The target was the ferrous iron transporter FeoA-like domain-containing protein from Mycobacterium.

Target sequence: MADLAPGTGAQIVAFAPAISADVANRLRHLGFRPGIQVTKLRTAPLGDPSVYRLLGYDTCLRKNEAAQIEIADQHDRVLP

Starting nanobody, numbered sequentially along the chain: QVQLVESGGGLVQAGGSLRLSCAASGRTSSIYLTAWFRQAPGKEREFVAAVLSTGNTLYADSVKGRFTISRDNAKNTVFLQMNSLKPEDTAVYYCAALLRPAEYYDEKKYDYWGQGTQVTVSS

Structure prediction before any mutation:
């Protein structure tokens, strides 16, 4: 999710398998779950954190947190 | 209810190829994601590859670049093309269906399973 372009959205697929339980619990509490639609709104002037919109509200994640969220559509393409 | 039937397993020499098929029947429109898992003797069942209903694909690091998952929606069939096979790919391969979004790598989240098909890669 960290590499999502500002102004674009994706669907959350899962957390990275190696994610720590504490980070996973925090992200779930914020509403990040498989199947949730998320939009990256903007990145702070220093390049981190970024603002994400989900479930009708906005929240900030640092790059190392957002990198733990796997998304569908913007990273890899399905080969036919 | 969904039924899954695997086919295409067999014996192959290292460096060879096999194509596995997973035929789905029943309420197949309810499937969010179809996956392949494998279990070698004495090991835990591990995730191999998945295709989402959206067409996006997911791969375990150990098979990226060698395996390709695809879907033929007209036949409700998911394929696993396995190239550059290694002896460590020897396992029973299972097809599984996930009806709602959940962690694709966690076998405990899956709702339906096939019977498995044996793949044996000789050195």
């Amino acid at each position: 999710m960290a590499d999502l372009a500002p102004g674009t959205g994706a669907q959350i697929v899962a957390f990275a398998p190696a994610i720590s339980a504490d980070v996973a619990n925090r992200l779930r509490h914020l509403g990040f779950r498989p199947g949730i639609q998320v939009t990256k709104l903007r990145t702070a002037p220093l390049g981190d954190p970024s603002v994400y919109r989900l479930l009708g509200y906005d929240t900030c994640l640092r790059k190392n947190e957002a990198a733990q969220i796997e998304i569908a559509d913007q990273h890899d393409r399905v080969l036919p | 209810q969904v039924q899954l039937v695997e086919s295409g397993g067999g014996l192959v020499q290292a460096g060879g190829s096999l194509r596995l098929s997973c035929a789905a029947s029943g309420r197949t429109s309810s499937i969010y994601l179809t996956a392949w898992f494998r279990q070698a003797p004495g090991k835990e069942r591990e995730f191999v590859a998945a295709v989402l209903s959206t067409g996006n694909t997911l791969y375990a690091d150990s098979v990226k670049g060698r395996f390709t998952i695809s879907r033929d929606n007209a036949k409700n069939t998911v394929f696993l093309q396995m190239n550059s096979l290694k002896p460590e790919d020897t396992a029973v391969y299972y097809c599984a269906a996930l009806l709602r979004p959940a962690e694709y790598y966690d076998e405990k989240k899956y709702d339906y399973w096939g019977q498995g098909t044996q793949v044996t890669v000789s050195s």

All structures and binding effects described here were predicted by computation, and none was measured.

The first round combined Tyr32Trp, Asn56Phe, Glu103Arg and Tyr105Ser, which made predicted binding much weaker than in the starting design, our initial reference. The variant had no reliable pose. In the reference, Glu103 formed a salt bridge with target Arg28 and Tyr105 lay against target Phe15 and Pro17, so charge repulsion and a missing ring were plausible causes, though neither was isolated.

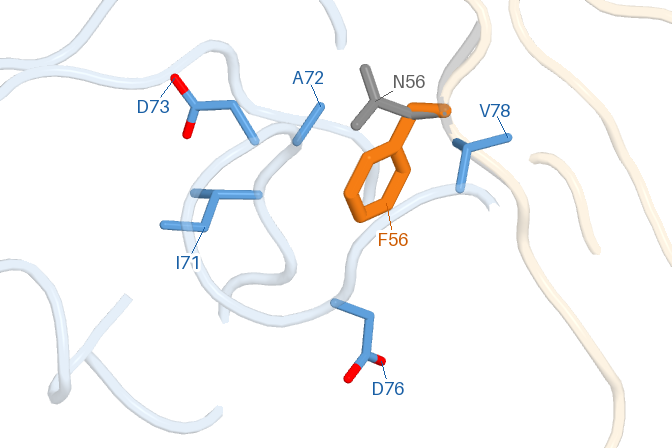
Asn56Phe overlaid on the earlier pose near target Ala72 and Asp73, with the old side chain gray, the new one orange and target residues blue. The close-ups each come from a single predicted structure, whose polar contacts are dashed; the text goes by what most predictions agree on, which may be fewer bonds.

With Tyr104Lys, the modelled interaction suffered badly. This CDR3 tyrosine had packed on target Val13, Ala14 and Glu70 and hydrogen-bonded to the glutamate. Lysine could in principle pair with that acid, but the variant could not be placed with confidence, suggesting that charge was no substitute for the ring.

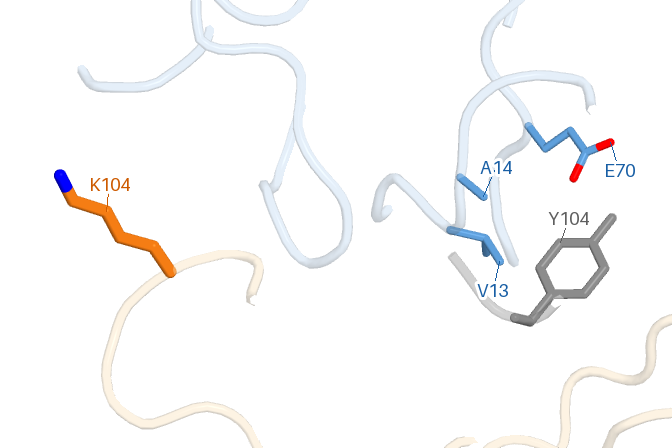
Tyr104Lys overlaid on the earlier pose, with target Val13, Ala14 and Glu70.

The Tyr104Pro variant was also predicted to bind worse, though less drastically. Its pose was uncertain. Proline offered neither a broad face for target Val13 and Ala14 nor a donor for Glu70, and it would have constrained the loop backbone.

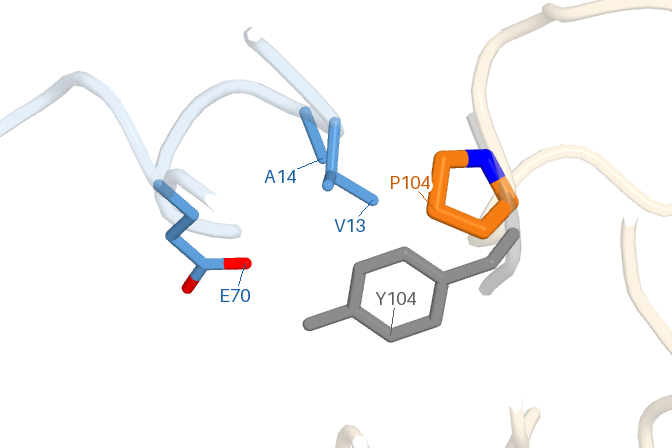
Tyr104Pro beside target Val13, Ala14 and Glu70.

Pro101Val left the reference far ahead as a predicted binder. The CDR3 proline had rested on target Pro34 and Gly35, and with valine no dependable pose emerged. Since the two residues are similar in size and both nonpolar, proline's ring shape or its hold on the backbone probably mattered.

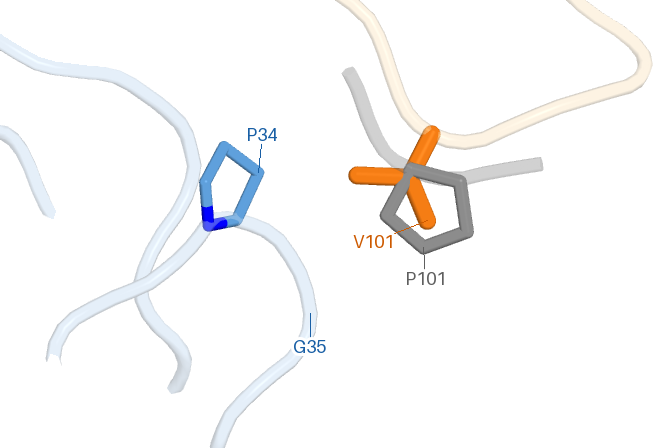
Pro101Val beside target Pro34 and Gly35.

When the binder took Glu103Thr, its computed affinity fell sharply. Threonine, short and neutral, could not reproduce the salt bridge to target Arg28, and the model found no convincing arrangement. Its branching close to the backbone may also have suited CDR3 poorly, so the loss need not have been about charge alone.

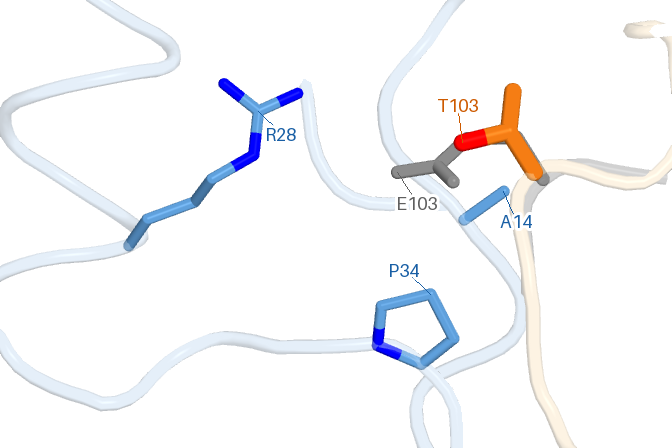
Glu103Thr overlaid on the earlier pose, with target Ala14, Arg28 and Pro34.

Tyr105Phe weakened predicted binding. The tyrosine had packed on target Phe15 and Pro17 and hydrogen-bonded to the Phe15 backbone. Phenylalanine kept the ring yet left the pose in doubt, which pointed to a role for the hydroxyl.

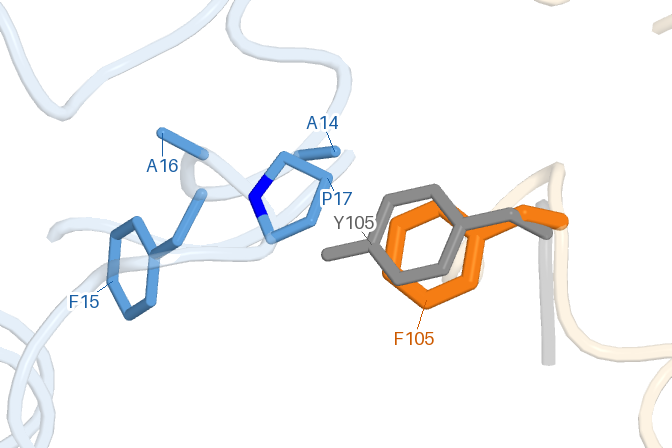
Tyr105Phe beside target Phe15 and Pro17.

Under Leu33Met, Ala102Gly, Glu107Ala and Lys109Glu together, the predicted interaction deteriorated greatly and no pose was trustworthy. Ala102 had only grazed target Val13 and Pro34, and the other three had no lasting contact. The contacts did not explain the loss, though altered support for CDR3 was a possibility.

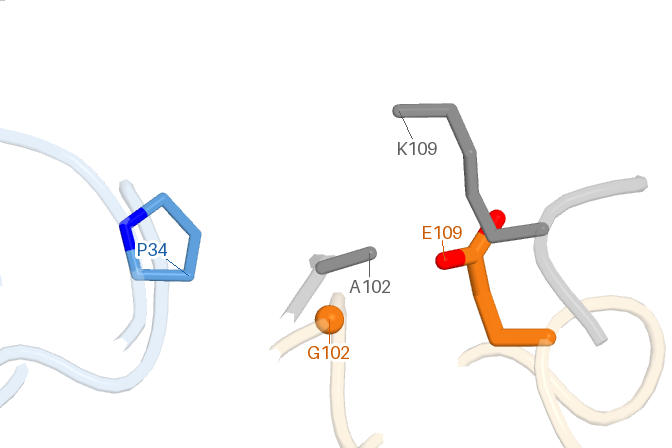
Ala102Gly and Lys109Glu, with target Pro34.

The Gly55Asn variant was expected to bind less well, and its placement was unresolved. Gly55 had made no consistent contact with the target, so any explanation was indirect. Perhaps CDR2 relied on the backbone freedom of glycine.

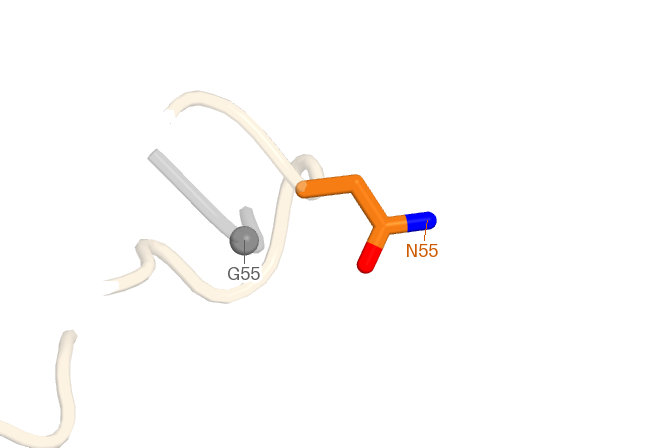
Gly55Asn, with no target residue close enough to draw.

Against Tyr104Ile, the reference remained the better predicted binder. Isoleucine was hydrophobic enough for target Val13 and Ala14 but could not hydrogen-bond to Glu70, and it gave no secure pose. With lysine and proline, this suggested that the site favored tyrosine's combination of a flat ring and a polar tip.

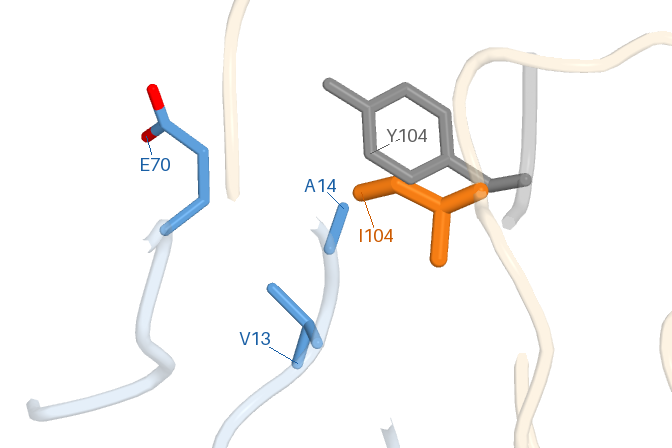
Tyr104Ile beside target Val13, Ala14 and Glu70.

With Asn56Ala in CDR2, computed affinity rose, and the variant became the reference. Asparagine had packed on target Ala72, whereas alanine only brushed Ala72 and Asp73. The gains lay elsewhere: binder Tyr32 hydrogen-bonded to target Gln11, and binder Thr54 packed on and hydrogen-bonded to target Asp73. The smaller side chain may have let the loops settle differently, even at the cost of the Glu103 salt bridge and Tyr104's packing on target Val13.

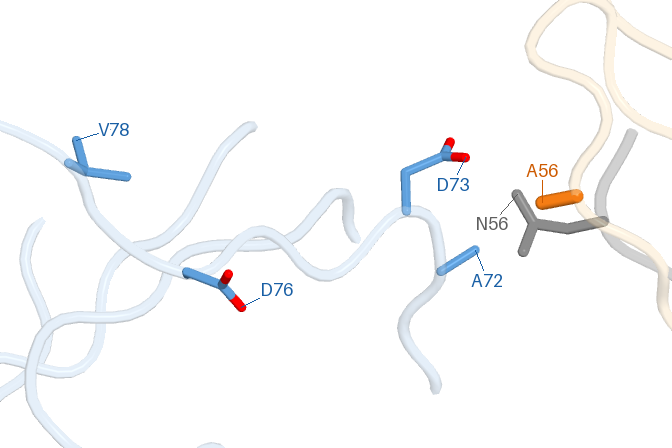
Asn56Ala beside target Ala72 and Asp73.

Thr57Trp, made on this new reference, weakened predicted binding. The threonine had no stable contact, and the tryptophan merely skimmed target Asp76 and Val78. Binder Ala56 and Leu58 picked up packing on those two residues, respectively, and the salt bridge returned, but the new interactions of Tyr32 and Thr54 disappeared. That was apparently a poor exchange.

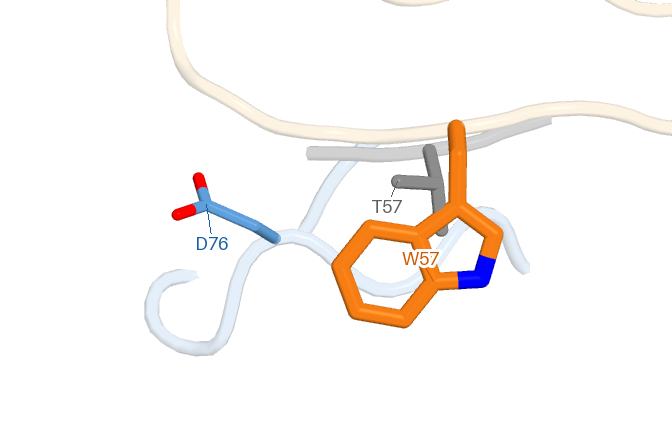
Thr57Trp beside target Asp76.

The modelled interaction benefited from Thr54Ile, which was carried forward. Isoleucine gave up threonine's packing and hydrogen bond with target Asp73 and lay only lightly against Gln11, Ala72 and Asp76. Nearby, binder Ala56 gained packing on target Asp76, and binder Leu58 on target Val13 and Val78. Wider CDR2 packing seemed to outweigh the losses, which included Tyr32's bond to target Gln11 and Tyr105's contact with target Ala14.

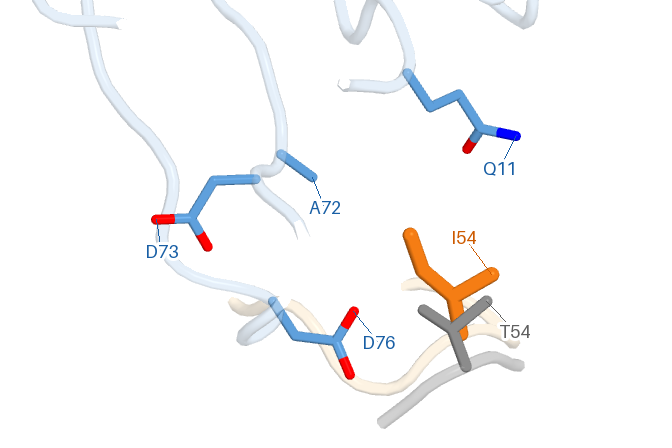
Thr54Ile among target Gln11, Ala72, Asp73 and Asp76.

The variant combining Tyr32Trp, Thr57Trp, Ala102Phe and Glu103Asn was predicted to bind better and took over as the reference, in a shifted pose. Where Tyr32 in CDR1 had made only glancing contacts, tryptophan hydrogen-bonded to target Gln11 and covered Val13, Pro34 and Gly35. Trp57 now packed on target His75 and Arg77, while Phe102, like alanine, stayed at the fringe of Val13 and Pro34. Asn103 traded the Arg28 salt bridge, which the preceding reference had shown, for packing on target Ala14 and a hydrogen bond to the Phe15 backbone.

The shift also brought binder Leu52 onto target Val13 and binder Ile54 onto target Gln11, and gave Tyr104 a backbone-to-backbone hydrogen bond with Val13. Packing on target Asp76, Val78 and Glu70 was lost. No single edit could take the credit, but Trp57, unhelpful alone in an earlier background, had found different partners here.

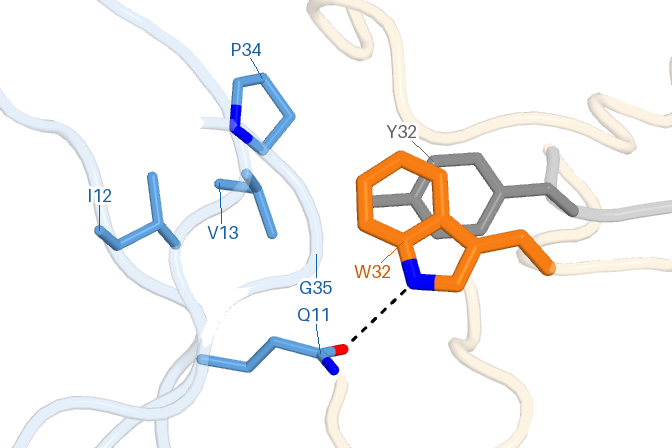
Tyr32Trp beside target Gln11, Val13, Pro34 and Gly35.

Phe102Met left the reference the stronger predicted binder. Both side chains made only marginal contact with target Val13 and Pro34, so the contacts offered no explanation. The rigid ring might have helped organize CDR3.

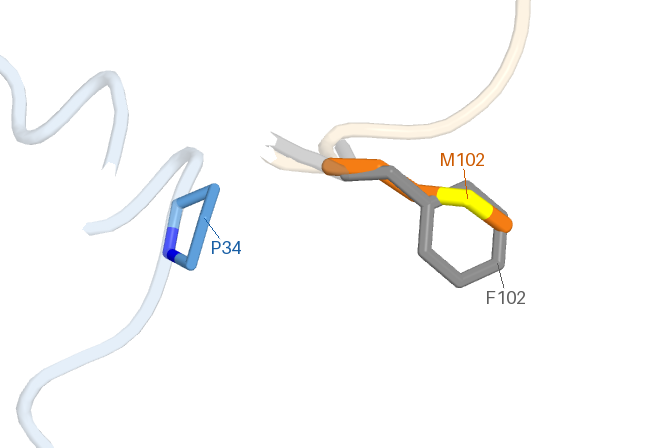
Phe102Met near target Pro34.

With Ala56Asn, Trp57Thr, Asn103Glu and Lys108Ser, three of them reversions, computed affinity dropped steeply. Asn56 added a hydrogen bond to the backbone of target Asp73, but Thr57 lost the packing on His75 and Arg77. Glu103 stayed against target Ala14 without bonding to the Phe15 backbone or recovering its salt bridge, and position 108 remained out of contact. Binder Leu52's packing and Tyr104's backbone bond, both with target Val13, also went, suggesting that the shifted pose depended on some of the reverted residues.

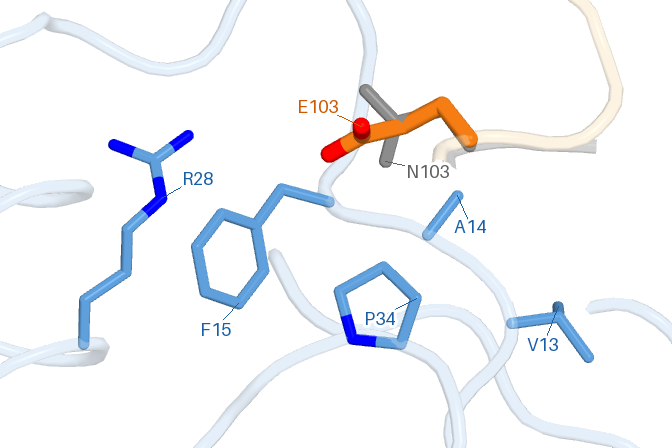
Asn103Glu with target Ala14, Phe15 and Arg28.

Ile54Gly, Ala56Thr, Pro101Leu and Tyr104Phe together made predicted binding far weaker, with no credible pose. Glycine removed the side chain that lay on target Gln11, threonine added bulk at Ala72, leucine replaced the ring on Pro34 and Gly35, and phenylalanine lacked a hydroxyl for Glu70. The result agreed with the earlier sensitivity of positions 101 and 104 without singling out either.

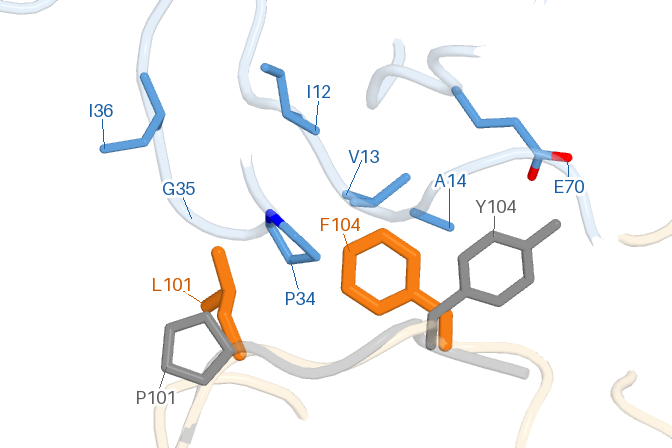
Tyr104Phe and Pro101Leu overlaid on the earlier pose, with target Val13, Pro34, Gly35 and Glu70.

The modelled interaction suffered heavily with Ala56Pro, Trp57Phe, Phe102Leu and Asn103Asp, and the binder's position became uncertain. Proline could have distorted CDR2 beside target Ala72, and phenylalanine offered less surface to His75 and Arg77. Leucine removed the peripheral ring at 102, while aspartate lacked the amide donor that may have served the target's Phe15 backbone. Any of these could have contributed.

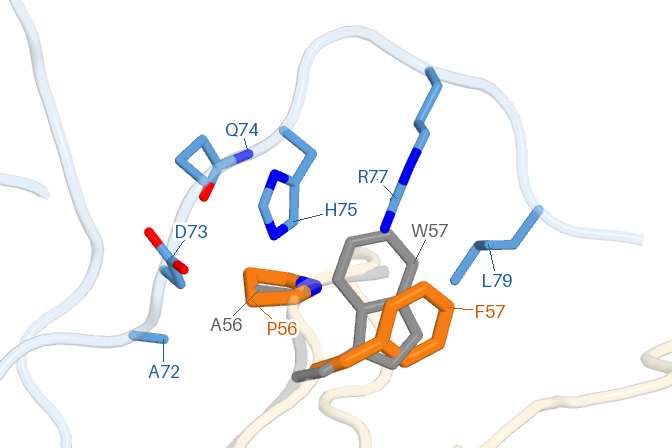
Trp57Phe and Ala56Pro overlaid on the earlier pose, with target Ala72, His75 and Arg77.

The Trp32Tyr variant, a single reversion, was predicted to bind worse. Tyrosine kept the packing on target Gly35 but lost Val13, Pro34 and the hydrogen bond to Gln11, and binder Tyr104's renewed packing on target Glu70 did not compensate. This isolated a contribution from Trp32, whose larger ring system could apparently span the patch while still making a hydrogen bond.

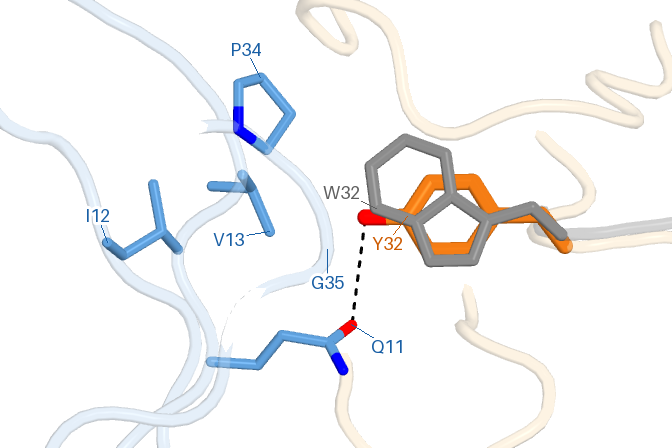
Trp32Tyr beside target Gln11, Val13, Pro34 and Gly35.

Against Ala56Gly, Leu58Lys, Pro101Ile and Tyr105Asn, the reference was by far the better predicted binder. The variant had no well-defined pose. It lost the methyl group on target Ala72, put a charge where leucine had covered Val13 and Ala72, and removed the rings lying on Pro34 and Pro17. Their separate costs could not be distinguished.

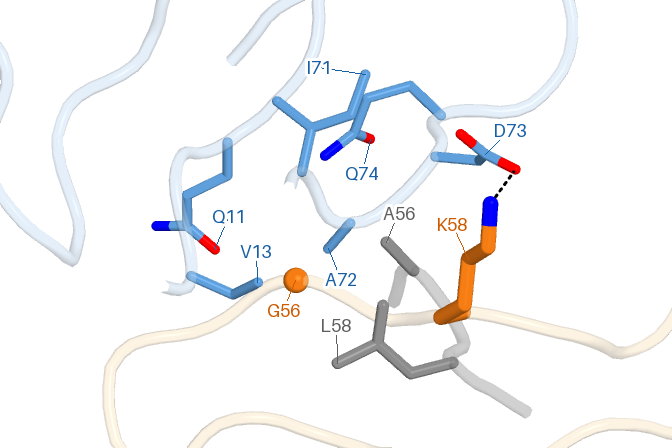
Leu58Lys and Ala56Gly beside target Val13 and Ala72.

The best design was therefore the reference from the thirteenth round, carrying Tyr32Trp, Thr54Ile, Asn56Ala, Thr57Trp, Ala102Phe and Glu103Asn. It was predicted to bind far better than the starting nanobody, with a confidently modelled interface.

Final sequence: QVQLVESGGGLVQAGGSLRLSCAASGRTSSIWLTAWFRQAPGKEREFVAAVLSIGAWLYADSVKGRFTISRDNAKNTVFLQMNSLKPEDTAVYYCAALLRPFNYYDEKKYDYWGQGTQVTVSS

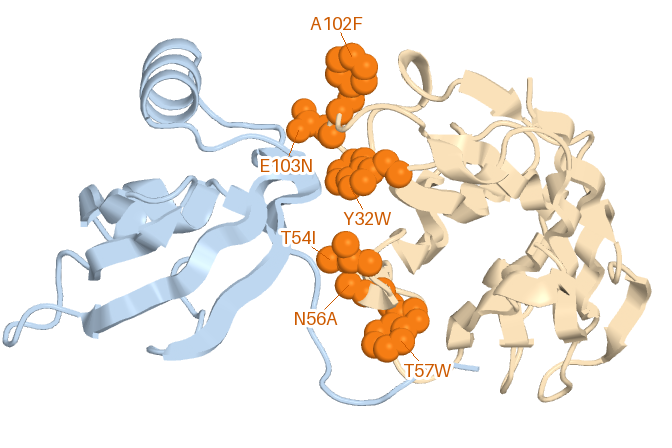
The final complex, with the target pale blue, the binder pale orange and side chains that differ from the start as orange spheres.

For this target, the predictions favored nonpolar cover of the strand around Val13, supported by neutral hydrogen-bonding groups. On the binder, that meant tryptophan at 32 spanning target Gln11, Val13, Pro34 and Gly35, with Pro101 alongside. Tyr104 packed on the strand and bonded to target Glu70, while Tyr105 lay on Pro17 and bonded to the Phe15 backbone. In CDR2, the favored arrangement put Leu52 and Leu58 over target Val13 and Ala72, isoleucine at 54 against Gln11, and a small alanine at 56. Phenylalanine was preferred to methionine at 102, while Trp57 and Asn103 were supported only in combination with other edits.

The predictions argued against replacing Pro101 or Gly55, removing the ring at 104 or the hydroxyl at 105, and returning to tyrosine at 32. They did not require the salt bridge to target Arg28 once the binder had gained broader packing and backbone hydrogen bonds along target Val13 to Phe15.